# Fitting a minibinder to a peptidoglycan binding-like domain

The surface this minibinder covers combines aromatic and methionine side chains from the target's helices with strands and loops bearing charged groups. The target is a peptidoglycan binding-like domain-containing protein from Hyphomicrobiales.

Target sequence: MAKILDFTDDQIFFTVTMGVGPGRANNRDDVTLVQYYLNLWISHESVAAERRQFGEGARQLLATDGIIGPKTKARIKMFELWMNDMDPKRRGDGCIDRMPNDRPGYQRADGSSGVCMIFYLNQYVVEFYEPVYGNLLNLTRRPDFPPRLRSLVNRYSARVA

Starting binder, 94 residues: RRRRRRLSAEARAIIASRLEIASNFARSNGNSELIPFLEEAVDDSDREDSRRRLKSLLANSGADPSVAGKIYFLFYLVLLLLAYFEREEEEEEE

Structure prediction before any mutation:
Amino acid sequence: MAKILDFTDDQIFFTVTMGVGPGRANNRDDVTLVQYYLNLWISHESVAAERRQFGEGARQLLATDGIIGPKTKARIKMFELWMNDMDPKRRGDGCIDRMPNDRPGYQRADGSSGVCMIFYLNQYVVEFYEPVYGNLLNLTRRPDFPPRLRSLVNRYSARVA
Amino acid sequence: RRRRRRLSAEARAIIASRLEIASNFARSNGNSELIPFLEEAVDDSDREDSRRRLKSLLANSGADPSVAGKIYFLFYLVLLLLAYFEREEEEEEE
């Protein structure tokens, strides 16, 4: 149920369709994608200080099994804290929701603005793992790319061929 | 002839809000010298060059690597949103 999104400037992203977190559908493809993106985030040297601050458990990568458990929930919270350091007014609910209308940002009723968490994850992965082309289909070449997401990639590749 | 910024009021508000966050973070970490660069880069059509120049400025700044990575992340976010919203306007015209 996760999907591939043709973004802009030839960039291709993966995104969730039903959402991940407490009270969300937590379909296995969405959860697998979030787990994989969080593994890429926590593994990068640009977050080494945060990894140390979060403690020994932060060094253990999530199983990309599509099952939301305590470790996945804690890792979502770690990412929310990382974002909070940059944007102190940001409030997290432990969820990574779909982008409404596939738009990365929104305005709230009070006129304030926000950006979707899944877009922050995509932006991080593009910049730190695929900065030349921004095409996240290239992640399929990594040995850590989750097998569960391959049918999604295969359907996308067949459709654009 | 360069394509002018043609952003909806909503898109402009989102961009302005994210630029303010990036600027506030840079200021609070002692990197206020980057704020004029961030503001100028938003108006620049060569976003890839702006991105490379920011990496160079941060590498030479002496900033803590975690802080530098976050400033770069926040700036890159602004550039991606600009590209998205400009593409969205182009598609609506077509």
């Amino acid at each position: 149920m996760a999907k591939i999104l043709d973004f802009t400037d030839d960039q291709i992203f993966f995104t969730v369709t039903m959402g991940v977190g407490p009270g969300r559908a937590n379909n296995r493809d969405d959860v697998t994608l979030v787990q994989y993106y969080l593994n890429l985030w926590i593994s990068h040297e640009s977050v080494a200080a945060e990894r140390r601050q979060f403690g020994e458990g932060a060094r253990q990568l999530l199983a990309t099994d599509g099952i939301i458990g305590p470790k996945t929930k804690a890792r979502i919270k770690m990412f929310e804290l990382w974002m909070n350091d940059m944007d102190p007014k940001r409030r997290g609910d432990g969820c990574i929701d779909r982008m409404p209308n596939d738009r990365p940002g929104y305005q709230r009723a009070d006129g304030s603005s926000g950006v979707c968490m899944i877009f922050y994850l995509n932006q991080y992965v593009v910049e730190f793992y695929e900065p030349v082309y921004g095409n996240l289909l290239n992640l399929t070449r990594r040995p850590d790319f989750p097998p569960r997401l391959r049918s999604l990639v295969n359907r996308y590749s067949a459709r654009v061929a | 002839r360069r394509r002018r910024r043609r952003l909806s009021a909503e898109a402009r508000a989102i961009i302005a809000s994210r630029l303010e966050i990036a600027s506030n973070f840079a200021r609070s970490n002692g990197n206020s010298e980057l704020i004029p660069f961030l503001e100028e880069a938003v108006d620049d059509s060569d976003r890839e060059d702006s991105r490379r120049r920011l990496k160079s400025l941060l590498a030479n700044s002496g900033a803590d690597p975690s802080v530098a990575g976050k400033i770069y992340f926040l700036f890159y976010l602004v550039l991606l949103l600009l590209a998205y919203f400009e593409r969205e306007e182009e598609e609506e015209e077509e």

The binder lays its fifth helix across the target's Trp82, Met86, Phe119 and Tyr120, with its second helix alongside. Each design is compared with the parent sequence, the best found up to that point. All structures and binding changes are computed, and none has been checked by measurement.

## Glu10→Asp and Glu88→Lys

The binder's Glu10 and Glu88 both form salt bridges with the target's Arg103, and Glu10 also rests against target Gln107. What these edits produce is essentially unaltered predicted binding, and the parent sequence stays. The shorter Asp10 only grazes its partners, and Lys88 finds no lasting contact. Both salt bridges appear dispensable, although new packing by binder Leu80 and Phe85 may compensate.

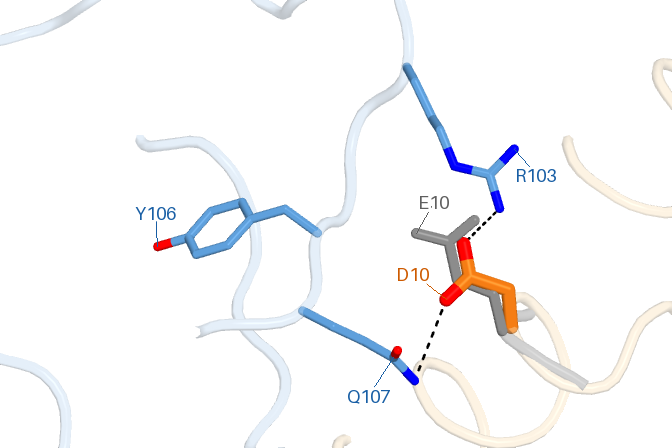
Glu10→Asp near target Arg103, Tyr106 and Gln107, with the old side chain gray, the new one orange and the target's residues blue. Only one of the repeated predictions is pictured each time, with dashes for its possible hydrogen bonds; the discussion ignores those that don't recur across predictions.

## Arg18→Glu and Lys70→Glu

Binder Arg18 pairs with the target's Asp87 and touches its Ser113, Val115 and Tyr120. Binder Lys70 bridges target Glu50 and Asp85 while lying against Trp82 and Met86. This variant's predicted affinity is lower than that of the parent sequence, which is kept. The salt bridges vanish, and Glu70 sits close to both of lysine's former acidic partners. Repulsion there is a likely cause, though the edits are not separated.

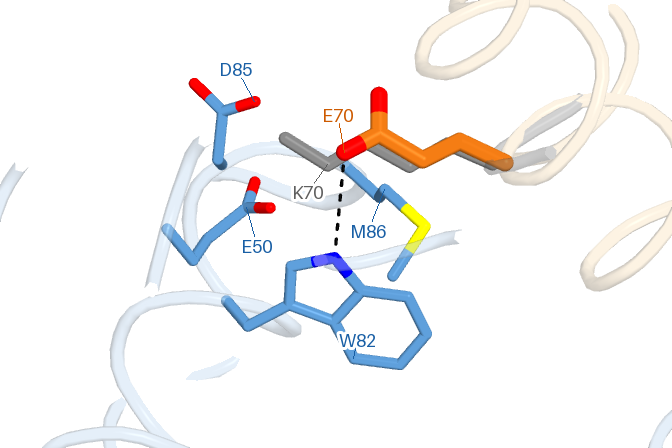
Lys70→Glu among target Glu50, Trp82, Asp85 and Met86.

## Arg18→Ala and Ile21→Val

Both old binder residues meet the target's Asp87, Arg18 through charge and Ile21 through packing. With these edits in place, the modelled target is engaged about as well as by the parent sequence, which stands. Val21 still packs, while Ala18 loses all of arginine's steady contacts. Arg18 thus seems expendable, pointing to position 70, or an added negative charge at 18, as the previous design's problem.

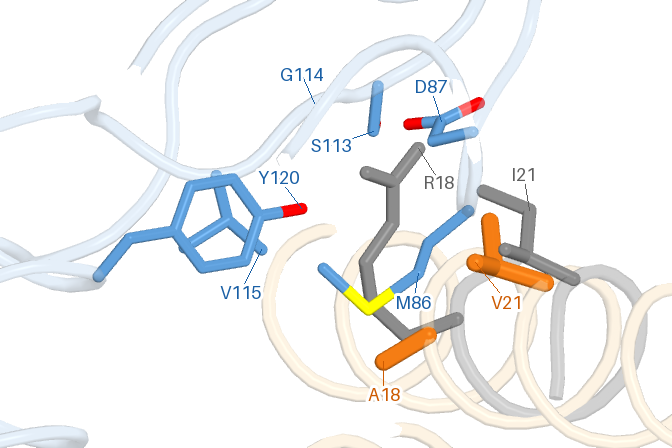
Arg18→Ala and Ile21→Val facing target Met86, Asp87, Val115 and Tyr120.

## Leu80→Ser and Ala83→Ser

On the binder's fifth helix, Leu80 lies against the target's Phe119 and Gln123, and Ala83 brushes its Thr8. The edits yield much the same predicted binding and are not adopted. Ser80 keeps both neighbors and hydrogen-bonds to Gln123, which may offset the lost hydrophobic bulk. Ser83 remains marginal.

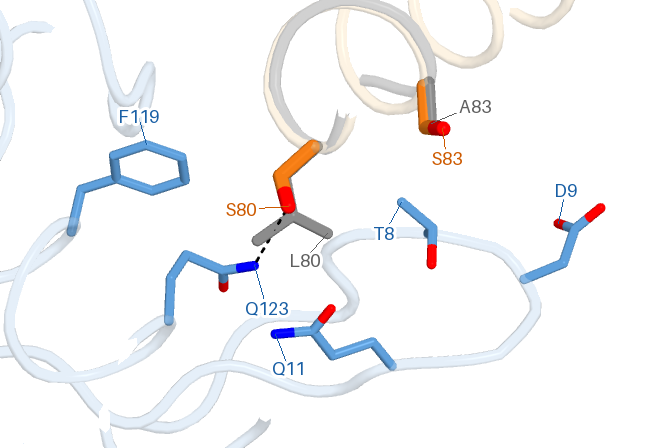
Leu80→Ser and Ala83→Ser beside target Thr8, Phe119 and Gln123.

## Ile14→Arg

Ile14, on the binder's second helix, packs against the target's Gly105 and Tyr106. The variant's computed affinity is far lower than that of the parent sequence, which remains. Arg14 loses that packing and brings a positive charge near target Arg103, whose salt bridge with binder Glu10 also breaks. The site probably suits a nonpolar side chain better than a long cation.

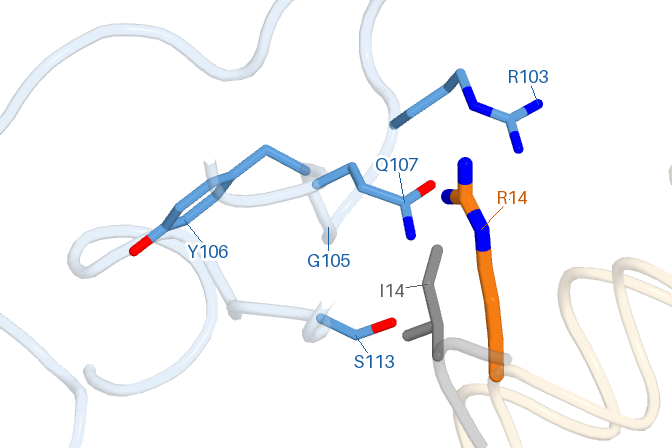
Ile14→Arg near target Arg103, Gly105 and Tyr106.

## Leu81→Lys and Phe85→Ile

Binder Leu81 sits against the target's Pro104 and Phe119, while binder Phe85 just reaches its Arg103. With these edits, the target is predicted to be engaged far worse than by the parent sequence, so both are dropped. Neither new residue holds a contact, and the binder's Glu10 and Ile14 lose contacts too. Placing a charge on a hydrophobic patch is the likelier cause, but Ile85 may contribute.

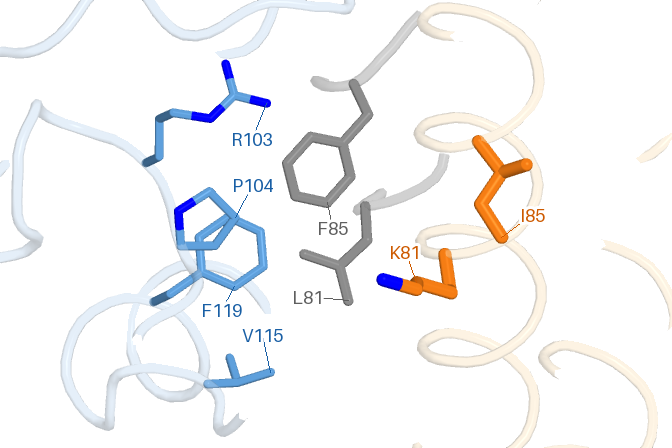
Leu81→Lys and Phe85→Ile near target Arg103, Pro104 and Phe119.

## Tyr84→Phe and Glu88→Leu

Binder Tyr84 packs against the target's Phe7, Arg103 and Pro104 and hydrogen-bonds to its Asp102 backbone; binder Glu88 pairs with Arg103. The result is little change in predicted binding, leaving the parent sequence in place. Phe84 loses the hydrogen bond but reaches target Phe13 and Phe119, and Leu88 packs against Phe7 and Arg103. Nonpolar contact seems to substitute evenly for polar contact.

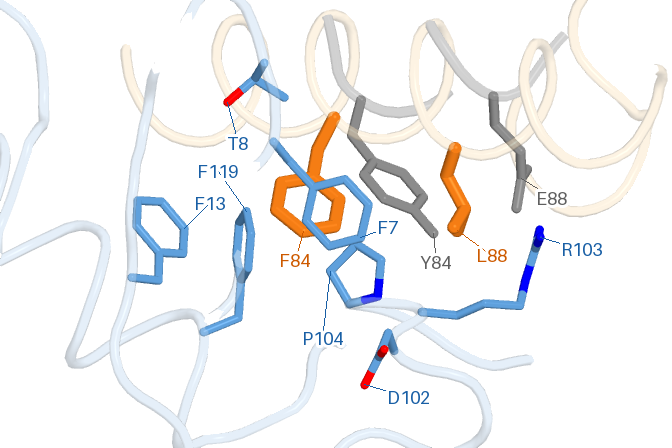
Tyr84→Phe and Glu88→Leu among target Phe7, Phe13, Arg103, Pro104 and Phe119.

## Gly69→Ala and Glu90→Arg

Binder Gly69 scarcely reaches the target's Phe128, and binder Glu90 has no steady partner. The variant's predicted affinity is higher than that of the parent sequence, and it becomes the new parent. Ala69 packs against target Ser46, and Arg90 forms a salt bridge with target Asp9. Alanine also favors helices more than glycine does, and arginine complements an acidic loop, so either edit or both could be responsible.

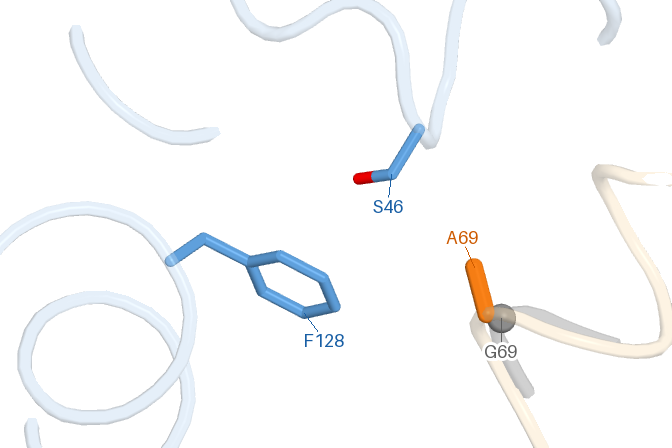
Gly69→Ala beside target Ser46 and Phe128.

## Leu77→Ser and Leu80→Met

In this parent sequence, Leu77 touches the target's Phe119, Tyr120 and Gln123, and Leu80 touches its Phe7, Gln11, Phe13 and Phe119. With both replaced, the modelled target is engaged better, and the edits are carried forward. Ser77 gives up Gln123, while Met80 keeps leucine's neighbors and adds Gln123 and Val126. The smaller serine may leave room for flexible methionine to spread across the surface, but neither edit is tested alone.

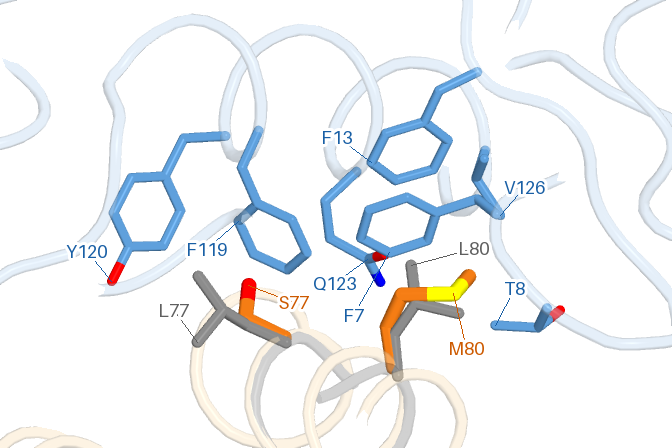
Leu77→Ser and Leu80→Met against target Phe7, Phe13, Phe119, Tyr120, Gln123 and Val126.

## Tyr76→Met

Binder Tyr76 packs against the target's Glu127 and makes a backbone hydrogen bond with its Gln123. What this edit produces is tighter predicted binding, and it joins the parent sequence. Met76 makes the same contacts, so they do not explain the gain. Elsewhere, binder Arg47 pairs with target Asp10 and binder Leu81 reaches target Val115, perhaps because a slimmer side chain lets the binder settle differently.

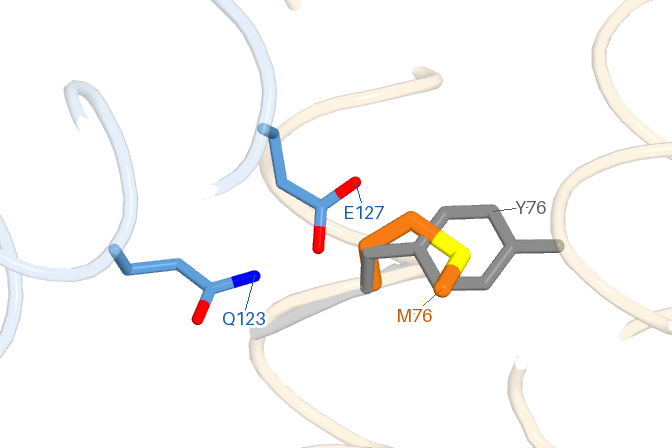
Tyr76→Met beside target Gln123 and Glu127.

## Ala13→Gly and Arg87→Lys

Binder Ala13 grazes the target's Gln107 and Ser113. Binder Arg87 hydrogen-bonds to the target's Asp6 backbone, lies against Thr8 and pairs with Asp9. The variant's expected affinity is about that of the parent sequence, which is retained. Gly13 stays peripheral, and Lys87 loses only the salt bridge, which may matter little with binder Arg90 available to pair with Asp9.

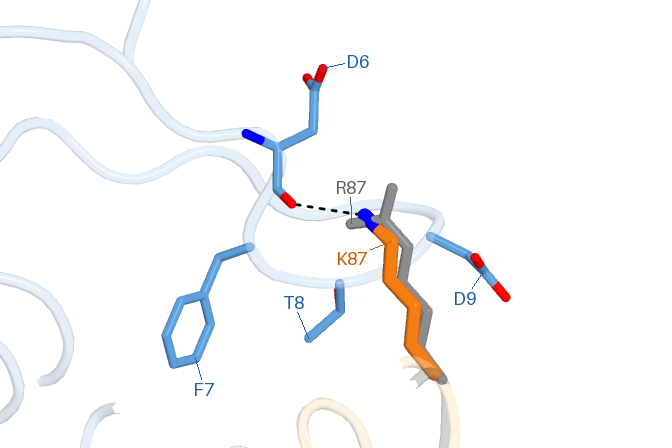
Arg87→Lys along target Asp6, Phe7, Thr8 and Asp9.

## Tyr84→Phe

Binder Tyr84 still packs against the target's Phe7, Arg103 and Pro104 and bonds to its Asp102 backbone. With phenylalanine there, the target is predicted to be engaged about equally well, and the parent sequence is unchanged. The packing survives and the hydrogen bond goes, suggesting that the hydroxyl adds little.

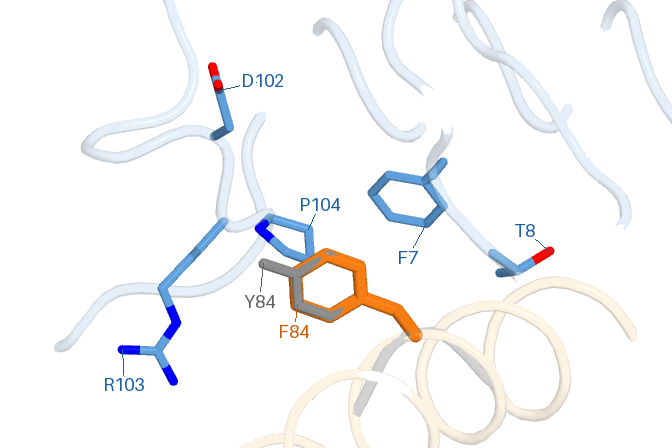
Tyr84→Phe amid target Phe7, Asp102, Arg103 and Pro104.

## Ile21→Val and Tyr84→Phe

Binder Ile21 rests on the target's Asp87, and binder Tyr84 lies by its Phe7 and the Asp102–Pro104 loop. Together the edits leave predicted binding about where it was, and neither is kept. Both new residues preserve the packing, so the missing methyl group and hydroxyl seem unimportant.

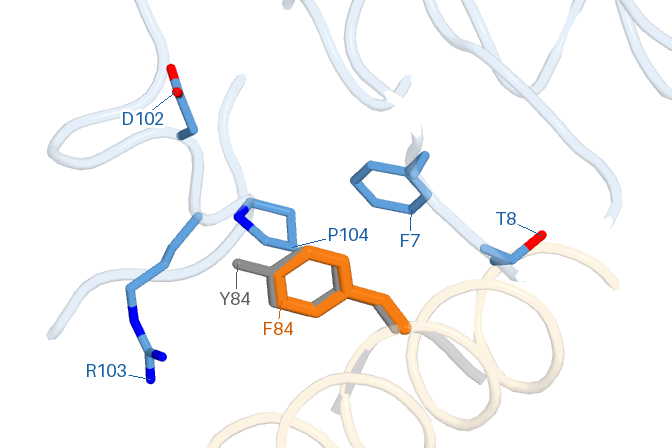
Tyr84→Phe next to target Phe7, Arg103 and Pro104.

## Ile21→Val and Arg87→Lys

Binder Ile21 meets the target's Asp87, while binder Arg87 runs along its Asp6, Thr8 and Asp9. The variant's computed affinity roughly matches that of the parent sequence, which carries on. Val21 keeps its contact, and Lys87 again gives up only Asp9, apparently at little cost.

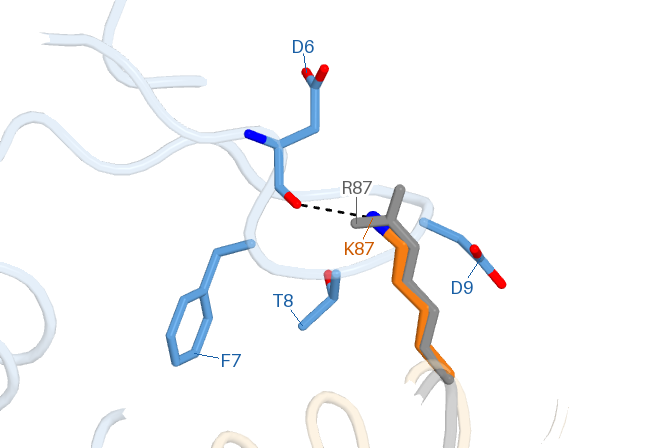
Arg87→Lys near target Asp6, Thr8 and Asp9.

## Tyr84→Phe and Arg87→Lys

These binder residues lie a helical turn apart, Tyr84 bonded to the target's Asp102 backbone and Arg87 paired with its Asp9. With both edited, the modelled target is engaged about as well as by the parent sequence, which is kept. Both interactions disappear while the packing persists, suggesting that neither was covering for the other.

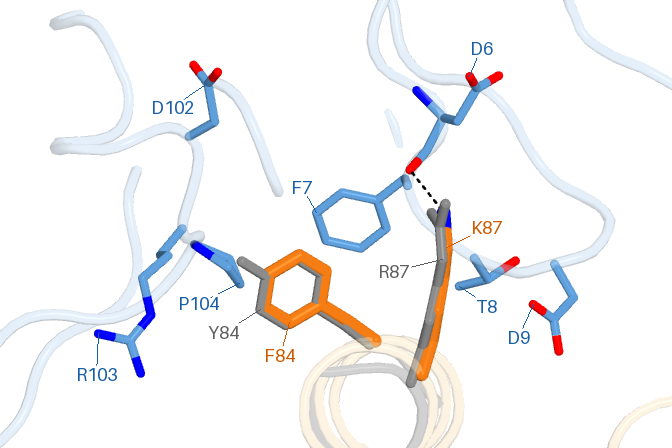
Tyr84→Phe and Arg87→Lys beside target Phe7, Thr8, Asp9, Asp102 and Pro104.

## The resulting binder

The best design carries Gly69→Ala, Tyr76→Met, Leu77→Ser, Leu80→Met and Glu90→Arg. It is predicted to bind far better than the starting binder, through a confidently modelled interface.

Final sequence: RRRRRRLSAEARAIIASRLEIASNFARSNGNSELIPFLEEAVDDSDREDSRRRLKSLLANSGADPSVAAKIYFLFMSVLMLLAYFEREEREEEE

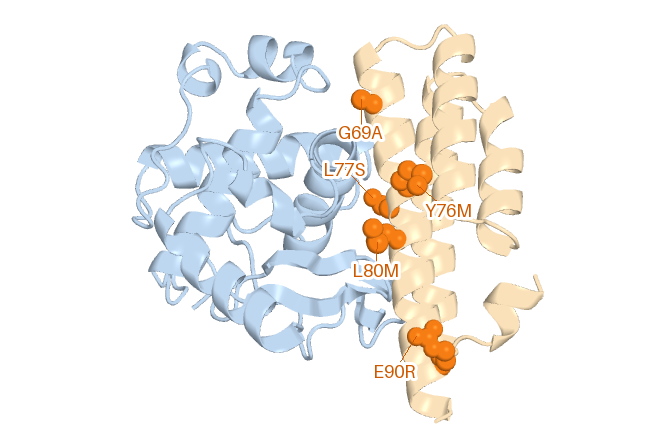
The final complex, with the target pale blue, the binder pale orange and side chains that differ from the start as orange spheres.

## What this target wants from a binder

The predictions favor nonpolar side chains at binder position 14, against target Gly105 and Tyr106, and at 81, against target Pro104 and Phe119. They favor a positive charge at binder 70, between target Glu50 and Asp85. The evidence for 70 and 81 comes from paired edits. Binder Phe73, never edited, occupies the aromatic and methionine patch around target Trp82, Met86 and Tyr120.

Along the binder's fifth helix, the predictions also favor methionine at 76, serine at 77 together with methionine at 80, and alanine at 69 together with arginine at 90, facing target Asp9. Either tyrosine or phenylalanine serves at 84. Salt bridges from binder positions 10, 18, 87 and 88 appear negotiable.

The changes to avoid, by these predictions, are those that put a charge on the hydrophobic contacts or beside a like charge: arginine at binder 14 and, probably, lysine at 81 and glutamate at 70.